Client: What surface does this antibody Fv cover on its target, the growth inhibitor PemK from Sphingomonadales?

Target: MKRGDIVTIADANAGDFASKPRPALVVQTNAFLQDHDSVTVCLITSQLAGLGMFRIPIAANPDTGLFKPSEICIDKVQSVWRHRVGQRIGNASNETMFAVDQALRRWLEL

Starting Fv: VH: QVQLVQSGAEVKKPGASVKVSCKAFGYTFTSSKIHWVRQAPGQGLEWVGWIDPKDGGTNYAQKFQGRVTMTRDTSISTAYMELSRLRSDDTAVYYCARNKSGSWGFAIWGQGTMVTVSS VL: DIQMTQSPSSVSASVGDRVTIACRASESISNNLNWYQQRPGKAPQLLIYAASKLQSGVPSRFSGSGSGTDFTLTINSLQPEDFATYYCQQLPYMRGTFGGGTKLEIK

Computed backbone of the complex, before any changes:
């Protein structure tokens, strides 16, 4: 797992494990991904806002592993327990990660 | 032309390991994932997992996690699948396949590698 | 993981018949469903991708339909070379799952 990977996130509720897992973008620094007990992610949604200030478009293709055109939700940056993180389904392009980096800086006022 | 060529048939004893190779021709090896699919005699198709040749990232079916390892060598455009702690119900034809860029279907398949596990 | 249920498990038909094969997903997969044909002793061959799109070189007598959870492969005017086993496959999140297969036999 590395920064820029697209992974699945399991529902925190045990009774909801039958629900399809949610895709998320790994935005945590690579230096701490191996041994840290949580992973910082941005959620990904297929509910397209289009003109959202903190929404980054991401394509549906075998490289991303997404099956619908989607948006990376910069305002949904969050930490999840490592055991909720599934296997990688794909990754974001360098161009997409550049846009994500700029949007996170703005969102977090850095 | 675009093709995937697999290593030859293997006969193994229970508890051993097998490593099957899949060599790509006619396209940029790092441009698409290589999937592995097996088929036991008289049975249906079973997805094992994929490897991304670009960076070596993998995704394994739950049934095979802990027993399967997928690797690649980009210098010879070859993907590998190793299955350890073999048992008789691992006897199957093992296929490698690729999806076409921008497509979800497995349009290109290797010829298959028969792995027989018997005591 | 998503379960794929394929029916019937076998069907007997005559040359010239129209045959339909059903595939059901345990949850919605939109249109991310593929159909494959496999002849005995051969690797599978892609027929239909994205539920309804014909792979290059596939005869127009094959068609796919459906979205969400229920999908159908139709073969119009069955030919001798169509007697084979057919598999559906979903690939959401690049995790492939195949249906159990439908063997199409000559009546």
């Amino acid at each position: 797992m590395k920064r820029g990977d697209i992974v699945t996130i399991a529902d925190a509720n045990a009774g909801d494990f039958a629900s399809k897992p949610r895709p998320a973008l790994v935005v945590q620094t690579n230096a701490f991904l191996q041994d840290h007990d949580s992973v910082t992610v941005c959620l990904i949604t297929s509910q397209l806002a289009g003109l959202g200030m903190f929404r980054i478009p991401i394509a549906a293709n075998p490289d991303t592993g997404l099956f619908k055109p989607s948006e990376i939700c910069i305002d949904k940056v969050q930490s999840v327990w490592r055991h909720r993180v599934g296997q990688r389904i794909g990754n974001a392009s360098n161009e997409t990660m550049f846009a994500v980096d700029q949007a996170l800086r703005r969102w977090l006022e850095l | 032309q675009v093709q995937l060529v697999q290593s030859g048939a293997e006969v193994k004893k229970p508890g051993a390991s097998v490593k099957v190779s899949c060599k790509a021709f006619g396209y940029t090896f790092t441009s698409s994932k290589i999937h592995w699919v097996r088929q036991a005699p008289g049975q249906g198709l079973e997805w094992v997992g994929w490897i991304d040749p670009k960076d070596g990232g993998t995704n394994y079916a739950q049934k095979f996690q802990g027993r399967v390892t997928m690797t690649r060598d980009t210098s010879i455009s070859t993907a590998y699948m190793e299955l350890s702690r073999l048992r008789s119900d691992d006897t199957a034809v093992y296929y490698c396949a690729r999806n076409k860029s921008g497509s979800w279907g497995f349009a290109i398949w290797g010829q298959g590698t028969m792995v027989t596990v018997s005591s | 993981d998503i379960q794929m249920t394929q029916s019937p498990s076998s069907v007997s038909a005559s040359v010239g018949d129209r045959v339909t094969i059903a595939c059901r997903a345990s949850e919605s997969i939109s249109n991310n469903l593929n159909w494959y044909q496999q002849r005995p002793g051969k690797a599978p061959q892609l027929l239909i991708y994205a539920a309804s799109k014909l792979q290059s070189g596939v005869p127009s007598r094959f068609s796919g339909s459906g979205s969400g959870t229920d999908f159908t492969l139709t073969i119009n005017s069955l030919q001798p070379e169509d007697f084979a086993t057919y598999y559906c496959q979903q690939l959401p999140y690049m995790r492939g799952t195949f249906g159990g297969g439908t063997k199409l036999e000559i009546k």

Consultant: Mostly loops, with some adjoining strand. One part is the loop from N61 to K68, which presents the rings of P62 and F67. Another runs from Q87 through R88 to I89, with K2 nearby. Every contact and outcome I describe is computed from predicted structures, not measured.

Binder residues carry HC or LC, for heavy or light chain, and unprefixed residues are the target's. Numbering is sequential along each chain and follows no antibody scheme.

Client: How does LC N32→D compare with the start?

Consultant: It ranks lower. The CDR-L1 asparagine rests against F67, and with aspartate the model finds no reliable placement for the Fv. A negative charge is probably unwelcome beside that nonpolar ring.

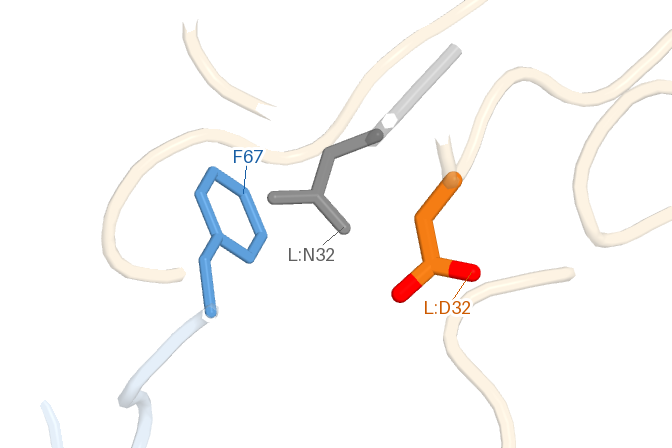
LC N32→D beside target F67, with the old side chain gray, the new one orange and target residues blue. Dashes in these pictures mark polar contacts in a single prediction; the text goes by what most predictions agree on, which may be fewer bonds.

Client: And HC N59→S?

Consultant: A large predicted loss. This CDR-H2 asparagine lies against Q87 and hydrogen-bonds to the R88 backbone. Serine may be too short to do either, though the mutant has no trustworthy pose to inspect.

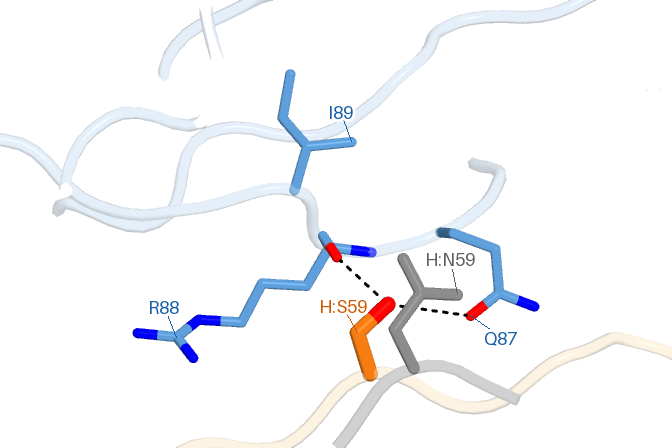
HC N59→S with target Q87, R88 and I89.

Client: What does HC D52→A do?

Consultant: It makes a far poorer predicted binder. The aspartate, also in CDR-H2, forms a salt bridge with R88. Alanine has no charge to offer, and the docking becomes uncertain, which suggests that the bridge helps anchor the Fv.

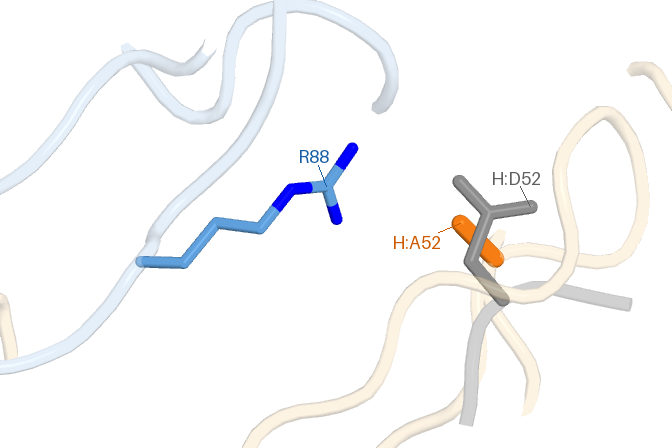
HC D52→A with target R88.

Client: What about LC Y93→L?

Consultant: It ranks about level, so the start remains the current lead. In CDR-L3, tyrosine contacts F67 and I89, whereas leucine contacts T8 and I89. One nonpolar contact seems to make up for another.

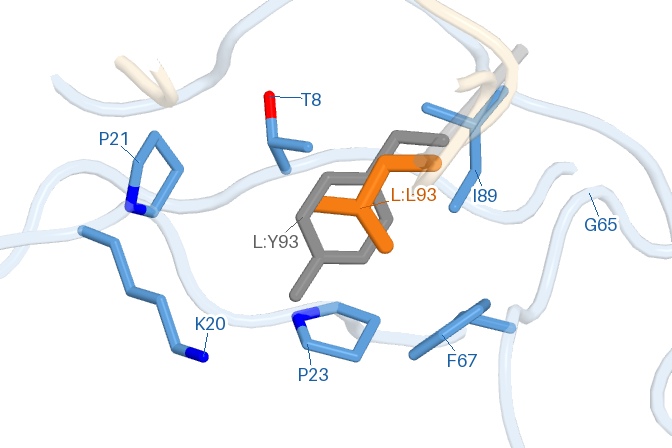
LC Y93→L among target T8, P21, P23, F67 and I89.

Client: How does HC S31→D + HC K100→F fare?

Consultant: Essentially unchanged in silico, and neither mutation is kept. HC position 31 only grazes D63 with either side chain. The lysine brushes P62, while phenylalanine finds no consistent partner. Both positions appear peripheral.

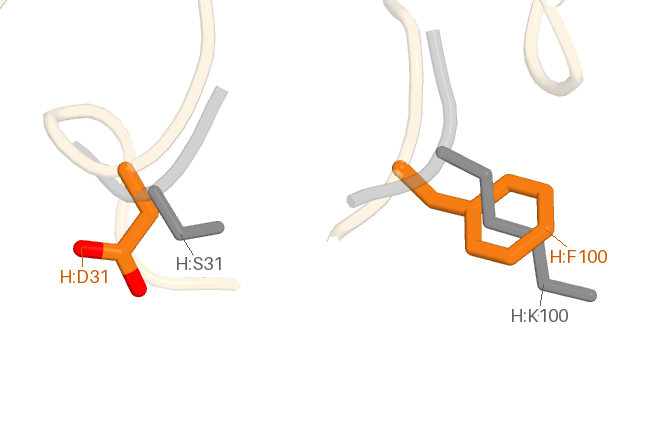
HC S31→D + HC K100→F, with no target residue near enough to draw.

Client: And HC G102→D?

Consultant: A predicted gain, and this mutant becomes the current lead. Glycine and aspartate alike only skim P62, so the local contacts don't explain it. Elsewhere, LC Y93 gains a backbone-to-backbone hydrogen bond with G65. Replacing a flexible glycine might steady CDR-H3 and its neighbors.

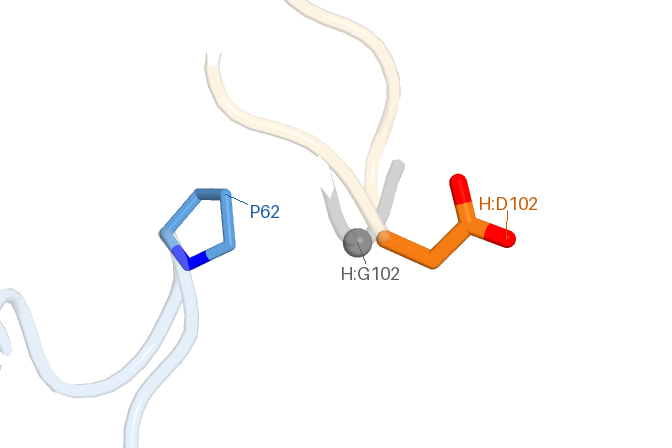
HC G102→D near target P62.

Client: What happens with HC W104→F on that background?

Consultant: It outperforms the current lead in silico and takes its place, carrying HC G102→D along. Both aromatic side chains sit against N61 and P62. The smaller ring may fit that loop more comfortably, but the unchanged partners leave the reason open.

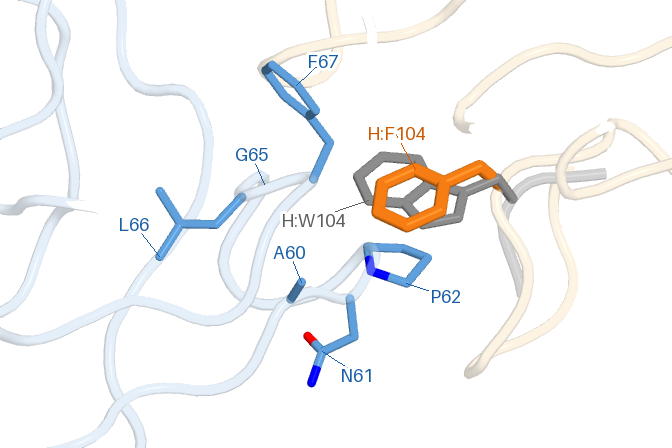
HC W104→F beside target N61, P62, G65, L66 and F67.

Client: How about LC R95→Y?

Consultant: It is less likely to bind, by the model. Arginine lightly touches Q87, and tyrosine holds no lasting contact. HC N59 gains a hydrogen bond to Q87 and HC F104 reaches G65 and F67, but LC S30 leaves F67 and K68, and LC Y93 loses its backbone bond to G65. The light-chain losses may outweigh the gains.

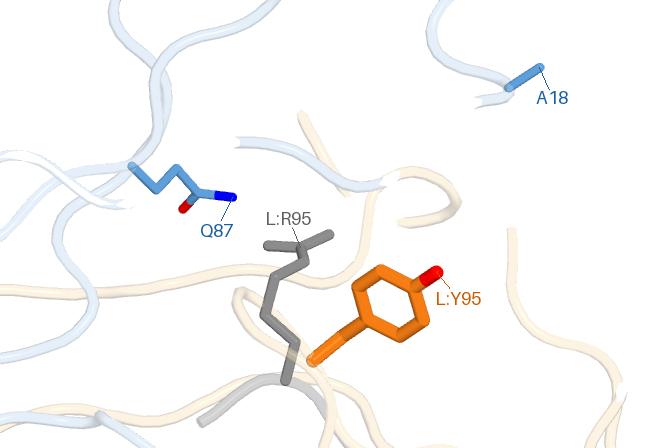
LC R95→Y with target A18 and Q87.

Client: And HC K33→D + HC S101→G?

Consultant: That mutant ranks far lower, with no dependable pose. The CDR-H1 lysine donates a hydrogen bond to the P62 backbone, while the serine only brushes P62. Aspartate cannot replace that donor, making it a plausible cause, but the two effects aren't separated here.

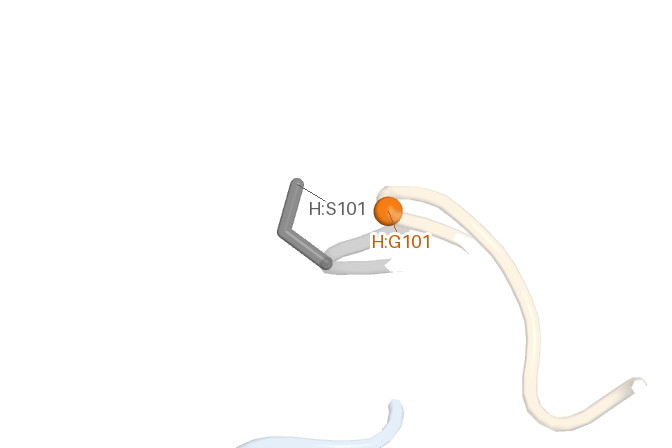
HC S101→G, with the mutant overlaid on the earlier design's pose and no target residue close enough to show.

Client: What does HC D55→F give?

Consultant: A much poorer predicted binder. This CDR-H2 aspartate forms salt bridges with K2 and R88. Phenylalanine brings a bulky, uncharged ring to that positive patch, and the model cannot place the Fv with confidence.

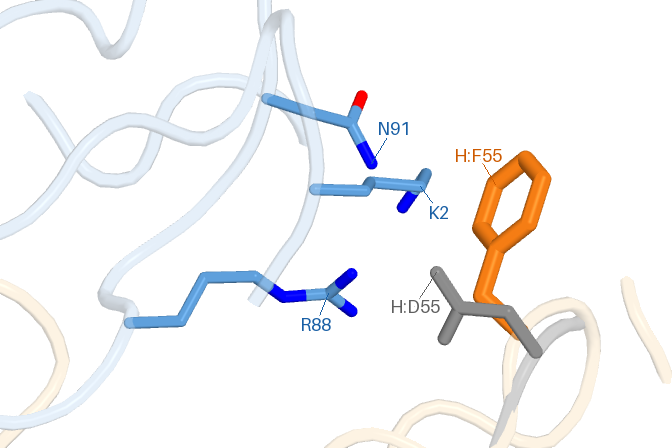
HC D55→F overlaid on the earlier design's pose, with target K2, R88 and N91.

Client: And HC D55→T at the same position?

Consultant: Also a large predicted loss, again without a settled pose. Threonine is small and polar, so bulk alone cannot explain both results. The likelier common cause is the missing negative charge beside K2 and R88.

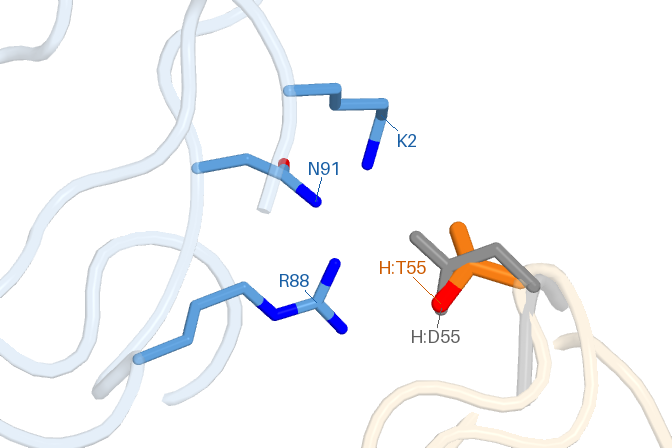
HC D55→T overlaid on the earlier design's pose, with target K2, R88 and N91.

Client: How does HC N99→P + LC P92→V do?

Consultant: It underperforms in silico. Packing on P62 fades to a glancing touch at HC position 99, and LC position 92 lets go of F67. LC S30 loses K68, while LC Y93 trades its G65 bond and L66 contact for a hydrogen bond to the P21 backbone. HC F104 gains F67, and HC D55 nears the like-charged D5. Either mutation could be responsible.

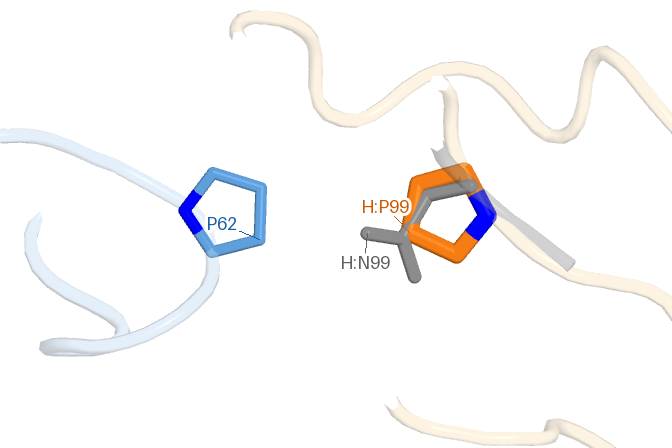
HC N99→P beside target P62.

Client: What about HC F104→K + LC S30→W?

Consultant: It ranks far below the current lead. Lysine hydrogen-bonds to the L66 backbone, replacing the ring's packing against N61 and P62. Tryptophan keeps the serine's F67 and K68 contacts and adds P69. Lost aromatic packing could be the cost, though the tryptophan may share the blame.

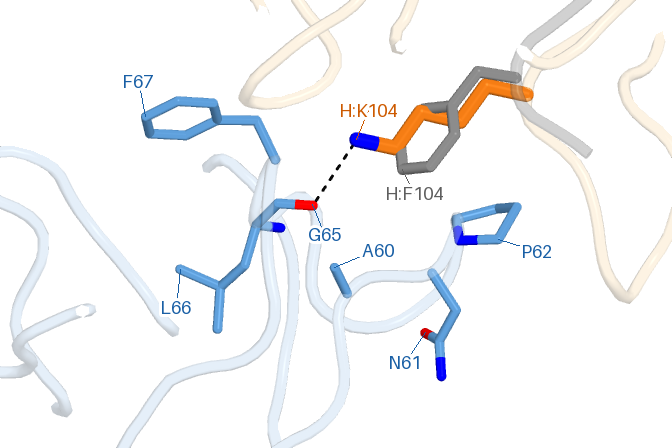
HC F104→K with target N61, P62, G65, L66 and F67.

Client: And HC K33→M?

Consultant: Far less likely to bind, by the model. Methionine resembles lysine in length but cannot donate the hydrogen bond to the P62 backbone. The Fv adopts a different pose, where methionine merely grazes A10, H83 and R84. This single mutation suggests that the charged amino group helps set the orientation.

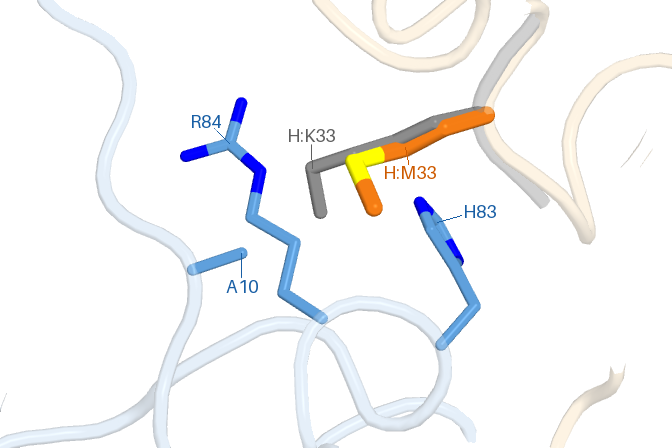
HC K33→M, with the old binder overlaid on the new pose near target A10, H83 and R84.

Client: What comes of HC N59→Q?

Consultant: A predicted loss. Glutamine keeps the Q87 contact and the R88 backbone bond, and HC F104 gains F67, so the contacts offer no clear reason. With shorter serine also ranking lower, asparagine's reach may suit this spot.

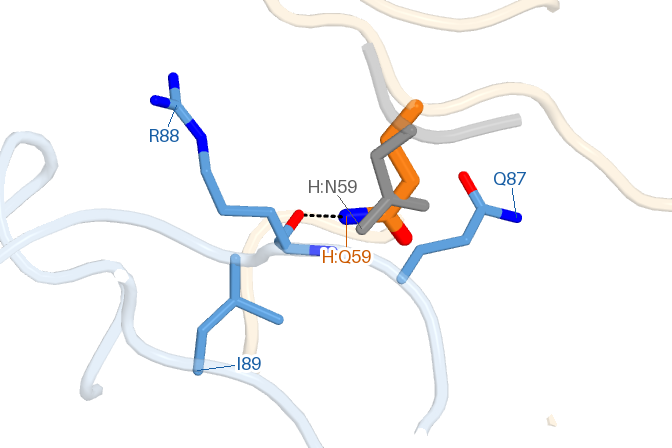
HC N59→Q with target Q87, R88 and I89.

Client: How about LC M94→L?

Consultant: It is a poorer predicted binder. Both side chains lie against P62 and G65, and HC F104 again picks up F67. Those contacts don't account for the drop; perhaps unbranched, flexible methionine follows the surface better.

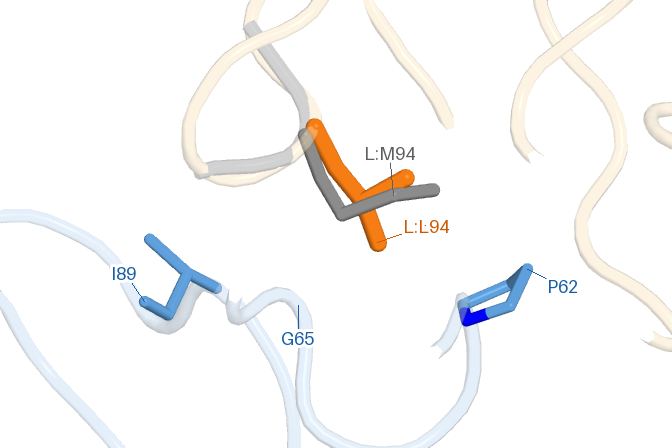
LC M94→L with target P62, G65 and I89.

Client: And HC S101→G + LC Y93→W?

Consultant: It ranks higher and becomes the current lead. Glycine, like serine, only skims P62. Tryptophan keeps P23 and I89 and adds T8 and P21, giving up L66, F67 and the G65 backbone bond.

Elsewhere, HC K54 gains a hydrogen bond to N91, HC D102 settles against N61, and HC D55 approaches the like-charged D5. LC S30 loses F67 and K68, and LC P92 loses F67. The broader ring may suit the patch around the prolines, but neither mutation is tested alone, so the gain belongs to the pair.

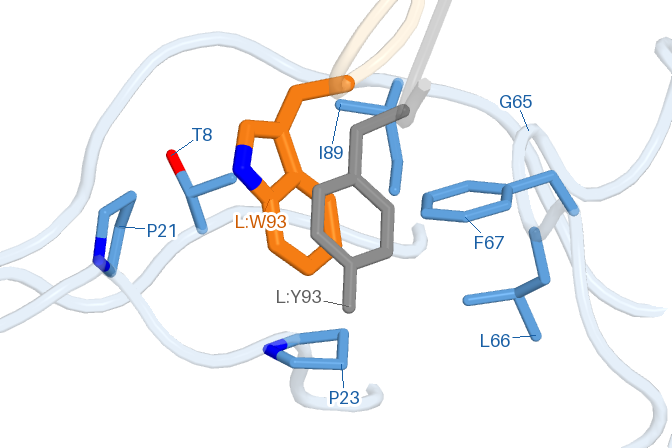
LC Y93→W among target T8, P21, P23, G65, L66, F67 and I89.

Client: Which design ranks highest overall?

Consultant: That one, a far better predicted binder than the start, with a confidently modelled interface. It carries HC S101→G + HC G102→D + HC W104→F + LC Y93→W.

Its sequence: VH: QVQLVQSGAEVKKPGASVKVSCKAFGYTFTSSKIHWVRQAPGQGLEWVGWIDPKDGGTNYAQKFQGRVTMTRDTSISTAYMELSRLRSDDTAVYYCARNKGDSFGFAIWGQGTMVTVSS VL: DIQMTQSPSSVSASVGDRVTIACRASESISNNLNWYQQRPGKAPQLLIYAASKLQSGVPSRFSGSGSGTDFTLTINSLQPEDFATYYCQQLPWMRGTFGGGTKLEIK

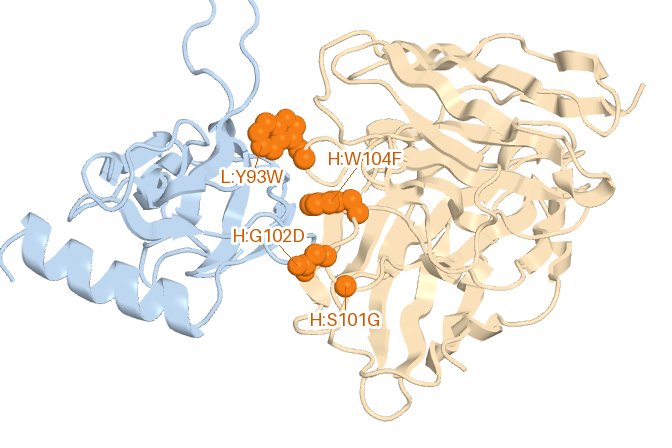
The whole final complex, with the target pale blue, the binder pale orange and side chains that differ from the start as orange spheres.

Client: So what does this target want from a binder?

Consultant: The predictions favor a polar anchor in CDR-H2: aspartates at HC 52 and HC 55 for R88, the latter also reaching K2, and asparagine at HC 59 for Q87 and the R88 backbone. HC W50 lies over R88 and I89, though no mutant tests it.

Along the target's P62 loop, they favor lysine at HC 33 as a hydrogen-bond donor, aspartate at HC 102, phenylalanine at HC 104, methionine at LC 94 and neutral asparagine at LC 32. LC 93 suits a hydrophobic side chain against I89, with tryptophan ranking highest when paired with HC G101.

They disfavor removing the anchoring charges, changing side-chain length at HC 59, putting an acid beside F67 at LC 32, or placing tyrosine at LC 95. Even a conservative swap that keeps the same partners can lower predicted binding.